# Shaping a helical minibinder against an integron gene cassette protein

A loop phenylalanine, flanked by a glutamine and a glutamate, was the landmark of this site on an integron gene cassette protein from Gammaproteobacteria. Beside it lay several strands carrying aromatic, glycine and basic residues. A 72-residue minibinder addressed this surface with its first and third helices. All structures and binding outcomes here were computed predictions, and none was measured in an assay.

Target sequence: MSISLFLEVEVGSSFEAVLQALDSIQVAYSDDLDKLQGYLPASNTGFGFRIVEPSEAVVAEGLEAEWRMGLLGSFHFRASGFECAWEEICRFIKRYAAVCESRFVLSFQFESIYAARFEQDLIFPDPAAP

Starting binder: QETVDERFERIRSYLADRRVDVQFGSPSITAEGFRRVLEALAPEIEEFSPRRRDTLNRIAGLILRQLEREEQ

Here is the predicted structure of the unmutated complex.
Amino acid sequence: MSISLFLEVEVGSSFEAVLQALDSIQVAYSDDLDKLQGYLPASNTGFGFRIVEPSEAVVAEGLEAEWRMGLLGSFHFRASGFECAWEEICRFIKRYAAVCESRFVLSFQFESIYAARFEQDLIFPDPAAP
Amino acid sequence: QETVDERFERIRSYLADRRVDVQFGSPSITAEGFRRVLEALAPEIEEFSPRRRDTLNRIAGLILRQLEREEQ
């Protein structure tokens, strides 16, 4: 059984900050045309990023975000490896948040939010909380 | 028997998998094929609450627009 997390990032974001974050956690990638992809080494989580043009409305959890999505990331891994994958994804998210100011939301299949920057601060909501 | 929640999760998971396929450049379906799947799913999607319908339709739109873009 596989799990997908999607990272919706505010329009105006480029691959530059994504690459800086990946480099800072020593993750290899291929960068071809308008597509960036690779695997996180510890969990073997597949990741990919694409520019979304024209920008789209944010989808996760039915948010009525005031910003529009222009970069879409995905993380794909086996459910049995969730803990390891989540640790690696969190390392990426923290580095990404440190190298840019884009707003973003990381969600489970565009539903429950696992991490976000709605304003200025990185938050990790508790998706298991009522 | 499949509950309403299980049906929603099944359709959302199906759509999430299609978005991953498009991300890695290995879609198993064309834009036209995907439109036909959406037409077949429409009766089930219509039965969900307005919020759930909107979520599924937005995910489907993201996929469809990316498939169309790739085929140009």

In the starting model, binder helix 1 ran from the target's Q109–F110–E111 loop across its strands, while helix 3 met target F110, V59, E56 and R50. Each candidate was made from the running best, initially the starting binder, and compared with it. All replacements were in the binder.

## 1. F8H and Q23G

The variant combining F8H and Q23G was predicted to be severely impaired in binding, and no reliable complex emerged. Both positions were in helix 1. F8 had only grazed target E111, whereas Q23 had rested against target G48, F49 and R50, with a backbone hydrogen bond to R50. Glycine removes that side chain and loosens helices, making it a plausible culprit, but the pair could not be separated.

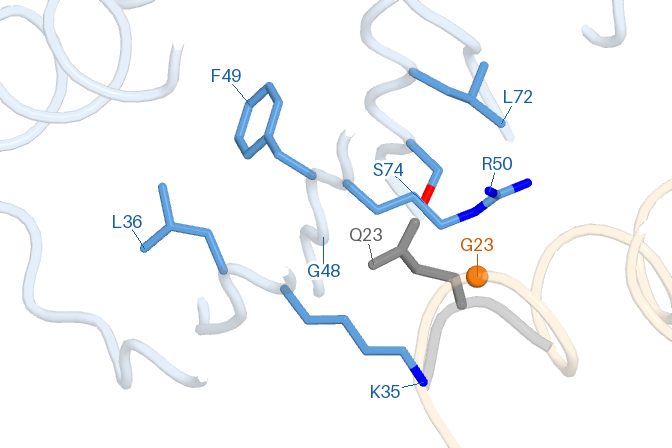
Q23G near target G48, F49 and R50, with the old side chain gray, the new residue orange and the target's residues blue. These views use one predicted model apiece and draw its polar contacts as dashes; the text goes by what most predictions agree on, which may be fewer bonds.

## 2. R65L

The sequence containing R65L was predicted to bind more loosely, and its placement was uncertain. R65, in helix 3, had formed a salt bridge with target E56. Leucine suits a helix but cannot pair with a carboxylate, so the missing charge probably mattered.

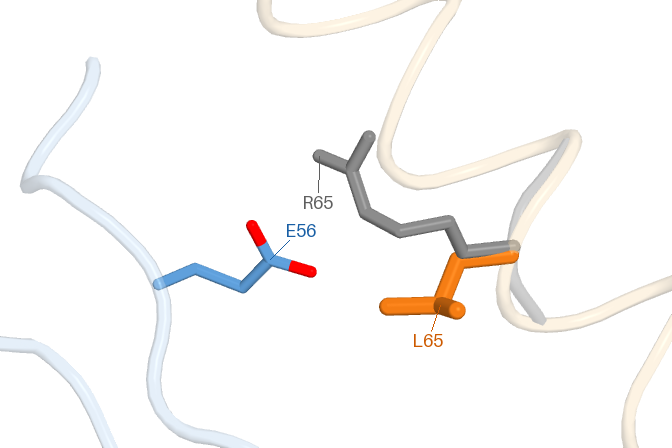
R65L beside target E56, with the variant laid onto the earlier design's pose.

## 3. R12N

Against the running best, R12N was predicted to be about equivalent and was not kept. In helix 1, R12 had hydrogen-bonded to target Q109 and formed a salt bridge with target E111. Asparagine kept the bond and packing with Q109 but no longer reached E111. Elsewhere, binder F8 settled against E111 and binder Q66 bonded to target R50, while binder Q23, R58 and L62 lost contacts. The salt bridge appeared dispensable, perhaps because these shifts balanced out.

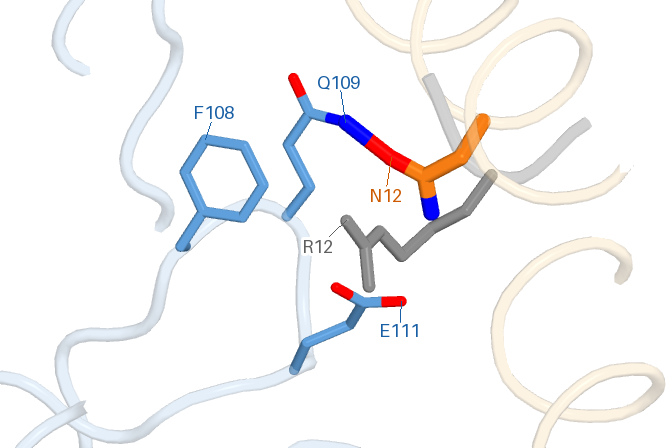
R12N with target F108, Q109 and E111.

## 4. F8Y

In predicted binding, the F8Y variant was greatly improved, and it became the running best. Where phenylalanine had hardly reached target E111, tyrosine lay against it and formed a hydrogen bond. Its hydroxyl is a good donor for a carboxylate, which offered a likely explanation in this version of the binder.

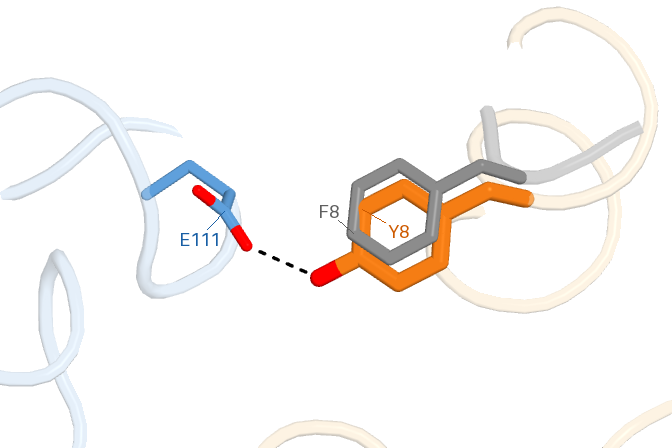
F8Y beside target E111.

## 5. Q66R

With Q66R, the binder was expected to hold the target far more loosely, and the model found no dependable arrangement. Q66, in helix 3, had made only glancing contact with target R50. Arginine would put a longer, positive side chain beside that positive residue, so repulsion or crowding may have been responsible.

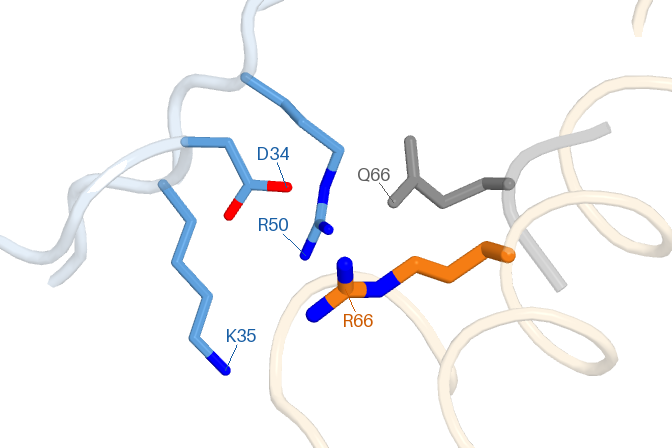
Q66R near target D34, K35 and R50.

## 6. Q23F and T55K

Together, Q23F and T55K were predicted to be far worse than the running best, with no trustworthy pose. Q23 had lain along target G48, F49 and R50. T55, in helix 3, had sat at the fringe of target V59, F110 and E111. One replacement added a rigid ring and the other a long, charged chain, and this candidate alone could not apportion the loss.

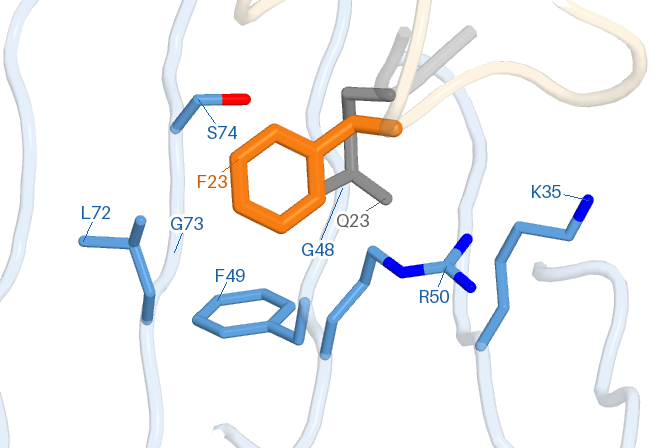
Q23F among target G48, F49, R50, L72 and S74.

## 7. Q23F

Predicted binding was badly impaired for Q23F alone, again without a credible complex. This replacement was therefore enough to account for the preceding result, leaving the effect of T55K unknown. Glutamine is flexible and polar, and a phenyl ring probably fitted poorly against the target strand around G48 and R50.

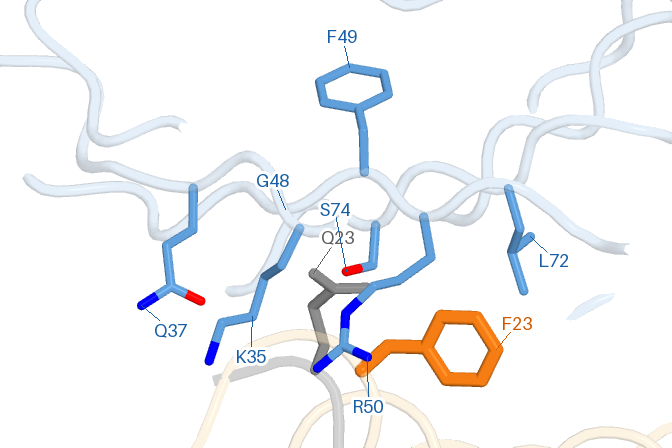
Q23F near target G48, F49 and R50, with the variant laid onto the earlier design's pose.

## 8. I59F

The sequence containing I59F was predicted to bind much more loosely. Binder I59, in helix 3, had nestled against target F110. Phenylalanine kept that contact and also reached target F6, but binder V20 lost its contact with F6, and binder R12 lost its hydrogen bond to target Q109. The larger ring seemed to gain its extra contact by disturbing helix 1.

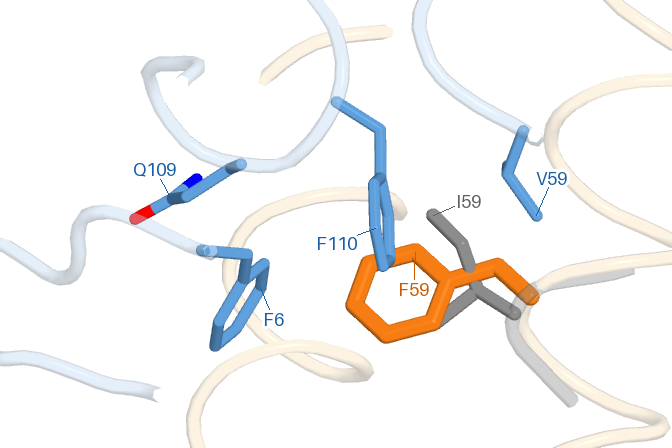
I59F among target F6, V59, Q109 and F110.

## 9. Y8N

Compared with the running best, Y8N came out far worse in the prediction and could not be placed reliably. Y8 had given target E111 both a ring to lie against and a hydrogen bond. Asparagine can donate hydrogen bonds too, but it probably lacked the reach and aromatic surface that this position needed.

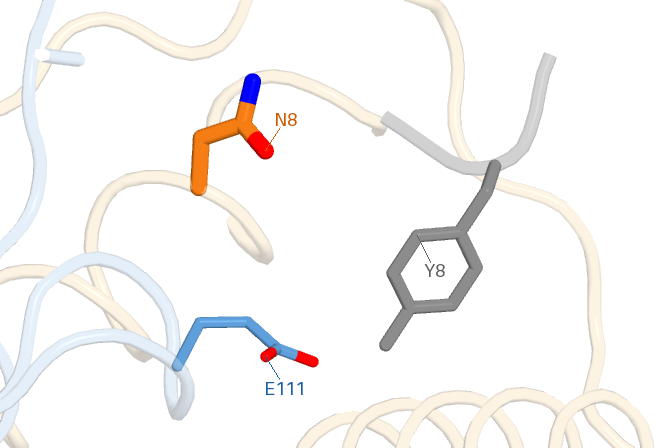
Y8N beside target E111, with the variant laid onto the earlier design's pose.

## 10. R65K

In modelled binding, the R65K variant was improved, and it became the running best, retaining Y8. Lysine preserved the salt bridge with target E56 that leucine could not have made. The new contacts appeared in helix 1, where binder Q23 gained hydrogen bonds to the backbone of target G48 and L72. The smaller charged group may have let the binder seat differently, although the contacts did not show how.

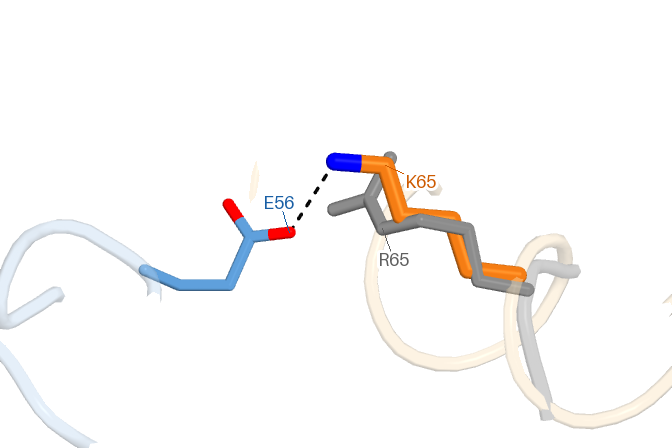
R65K beside target E56.

## 11. Q23F

Carrying Q23F, the updated binder was predicted to bind far more weakly, and its pose was unresolved. Q23 had by now added bonds to the backbone of target G48 and L72 to its contacts with target R50. A phenyl side chain cannot make those bonds, and the repeated result suggested that this spot suited a slender, polar residue.

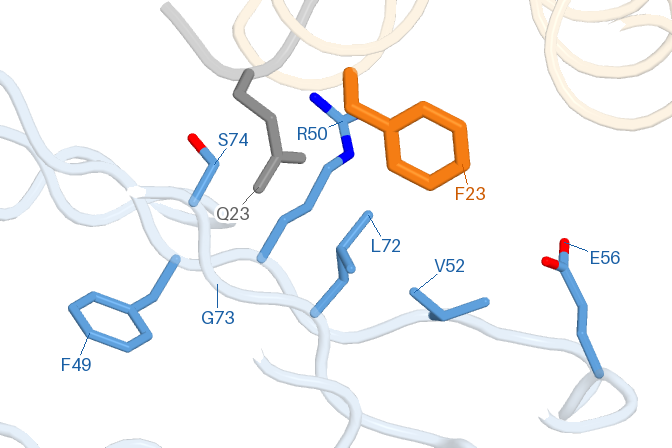
Q23F among target F49, R50, L72, G73 and S74.

## 12. V20A

Relative to the running best, V20A was computed to be far worse, with no convincing complex. V20, in helix 1, had fitted against the rings of target F6 and H76. Alanine favors helices but lacks valine's branching methyl groups, so it probably left this hydrophobic contact underfilled.

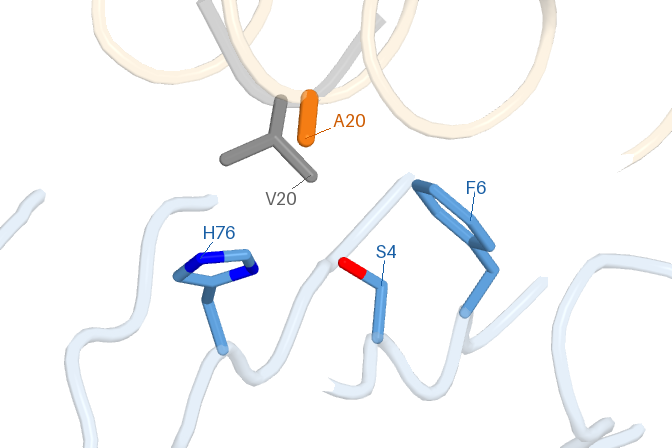
V20A with target S4, F6 and H76.

## 13. Q66R

Predicted binding was again heavily impaired by Q66R, this time alongside K65, and no firm pose was found. Q66 had still only brushed target R50. That so light a contact was so sensitive pointed to a cost of adding arginine, most plausibly its like charge, more than to anything lost with glutamine.

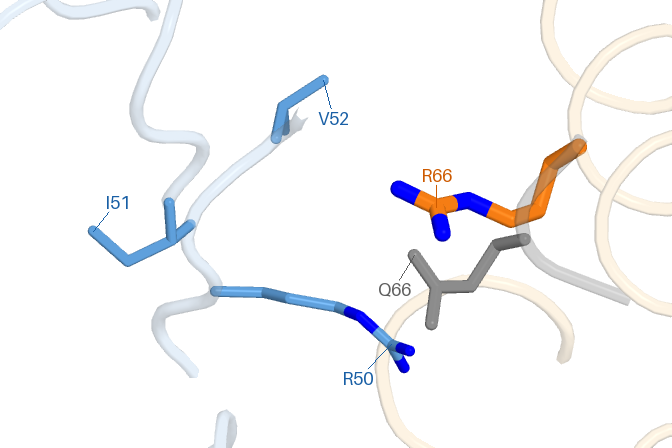
Q66R near target R50, I51 and V52.

## 14. R51H

The sequence containing R51H was expected to bind much more loosely, and the model could not position it with confidence. Binder R51, in helix 3, had leaned on target E61 and formed a salt bridge with target E111. Histidine is shorter and mostly uncharged at neutral pH, so it probably served this acidic patch poorly.

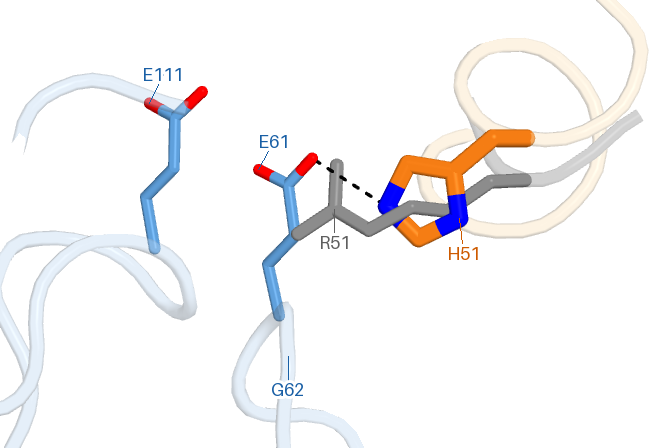
R51H near target E61, G62 and E111.

## 15. T55G

Set against the running best, T55G was predicted to be far worse and gave no reliable pose. T55 had only skimmed target V59, F110 and E111, so the lost contacts hardly explained the size of the effect. Glycine may have destabilized helix 3 where it faced the target.

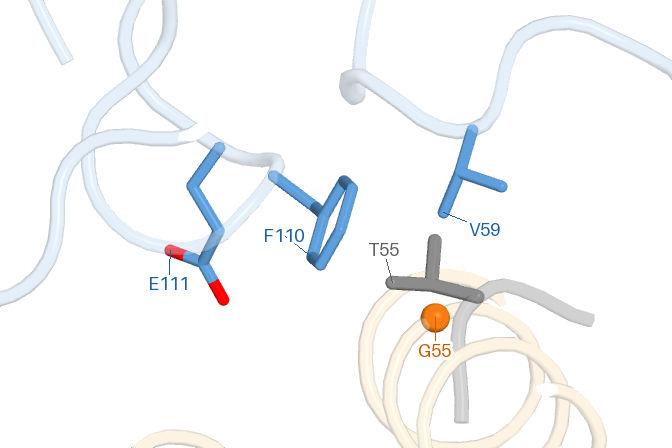
T55G near target V59, F110 and E111.

## 16. R19L and T55K

In predicted binding, the variant with R19L and T55K was greatly improved, and it became the running best, retaining Y8 and K65. In helix 1, leucine kept arginine's contacts with target F6 and L72, added target F110, and removed a positive charge that had started out near target R50.

Where threonine had scarcely engaged, K55 lay along target V59 and F110, hydrogen-bonded to the F110 backbone and formed a salt bridge with target E111. Lysine's hydrocarbon stem and charged tip matched this mixed surface. Binder K65 also gained contacts with target E53 and P54, and binder Q66 closed against target R50. Neither replacement was tested alone, so the credit belonged to the pair.

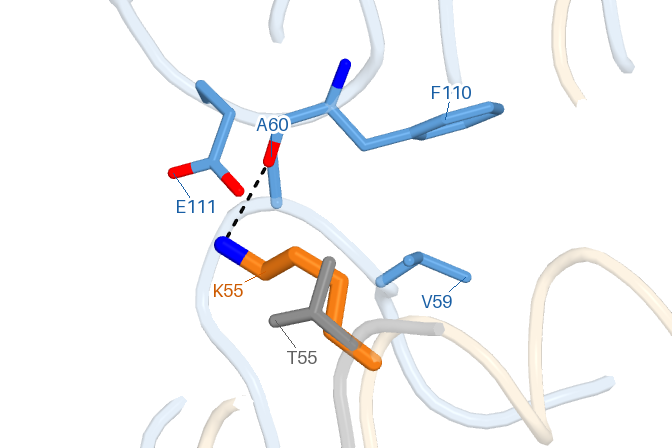
T55K among target V59, A60, F110 and E111.

## 17. E70A

With E70A, the binder was predicted to hold the target about as tightly, and the replacement was not kept. E70, near the end of helix 3, had paired with target R50 at the start and with target K35 in the running best. Alanine made no lasting contact, while binder Q66 gained a hydrogen bond to the backbone of target I51. This peripheral salt bridge seemed to contribute little, or its loss was offset.

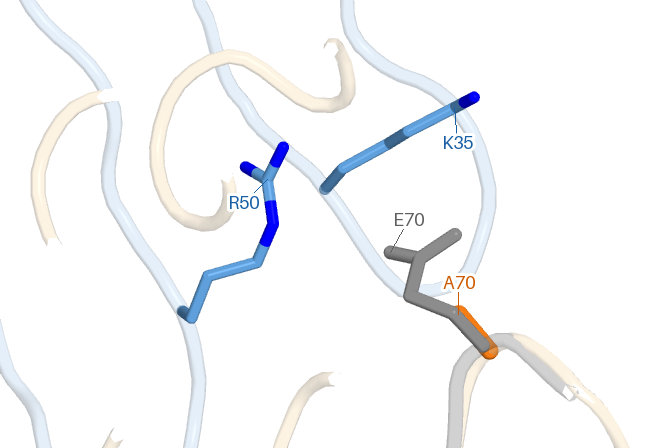
E70A near target K35 and R50.

## 18. L19Q

Against the running best, L19Q was computed to be roughly equivalent, so leucine stayed. Glutamine touched the same target residues, F6, L72 and F110. Binder Q23 and K55 gained contacts with target G48 and A60, respectively, while binder K65 and Q66 lost their recent additions. Position 19 apparently accepted a neutral side chain of either polarity. The earlier gain might thus have come from K55, from removing arginine, or from both.

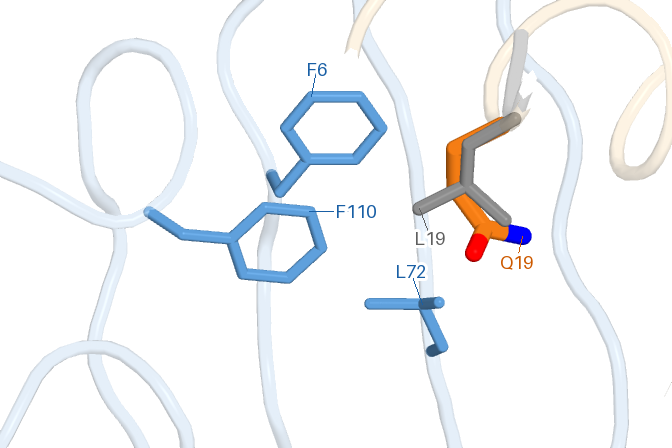
L19Q with target F6, L72 and F110.

## 19. Y8F

Predicted binding was essentially unchanged for the Y8F variant, and tyrosine stayed. Phenylalanine lost the hydrogen bond to target E111 and hardly touched that residue, while binder Q66 gained a bond to the backbone of target I51. The hydroxyl that had accompanied a large gain earlier now looked optional, possibly because K55 also engaged E111. Its value seemed to depend on the surrounding sequence.

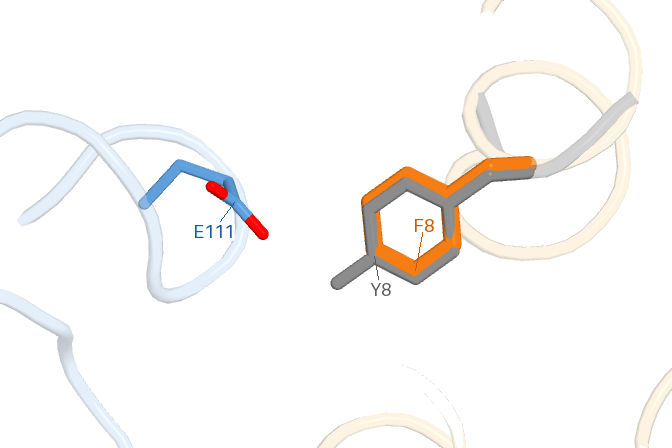
Y8F beside target E111.

## The design and its target

The best design overall came from candidate 16 and carried F8Y, R19L, T55K and R65K. It was predicted to bind far better than the starting binder, with a confidently modelled interface.

Final binder: QETVDERYERIRSYLADRLVDVQFGSPSITAEGFRRVLEALAPEIEEFSPRRRDKLNRIAGLILKQLEREEQ

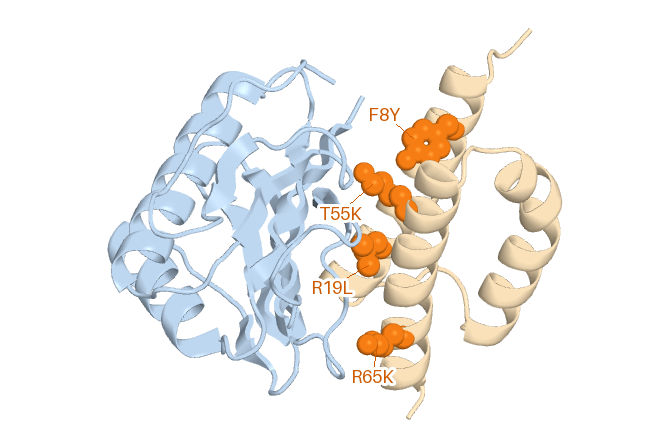
The whole final complex, with the target pale blue, the binder pale orange and the side chains that differ from the start shown as orange spheres.

Around target E111, the predictions favored an aromatic residue at binder position 8 and lysine at 55, the latter adopted together with a neutral residue at 19. Tyrosine at 8 helped greatly before that pair arrived, and phenylalanine did about as well afterwards. Arginine was preferred to histidine at 51, although it was not among the final contacts. Target E56 called for a positive partner at binder position 65, with lysine ahead of arginine.

On the hydrophobic surface, the predictions favored closely matched sizes: binder V20 against target F6 and H76, and binder I59 against target F110. Along the target strands, they favored glutamine at 23, bonding to the backbone of target G48 and L72, and glutamine over arginine at 66, beside target R50. Binder positions 12, 19 and 70 tolerated the asparagine, glutamine and alanine tried there, respectively.

The predictions argued against phenylalanine at 23 or 59, arginine at 66, and glycine within the contacting helices. They also disfavored trimming position 8 to asparagine or position 20 to alanine, and giving up the positive charge at 51 or 65.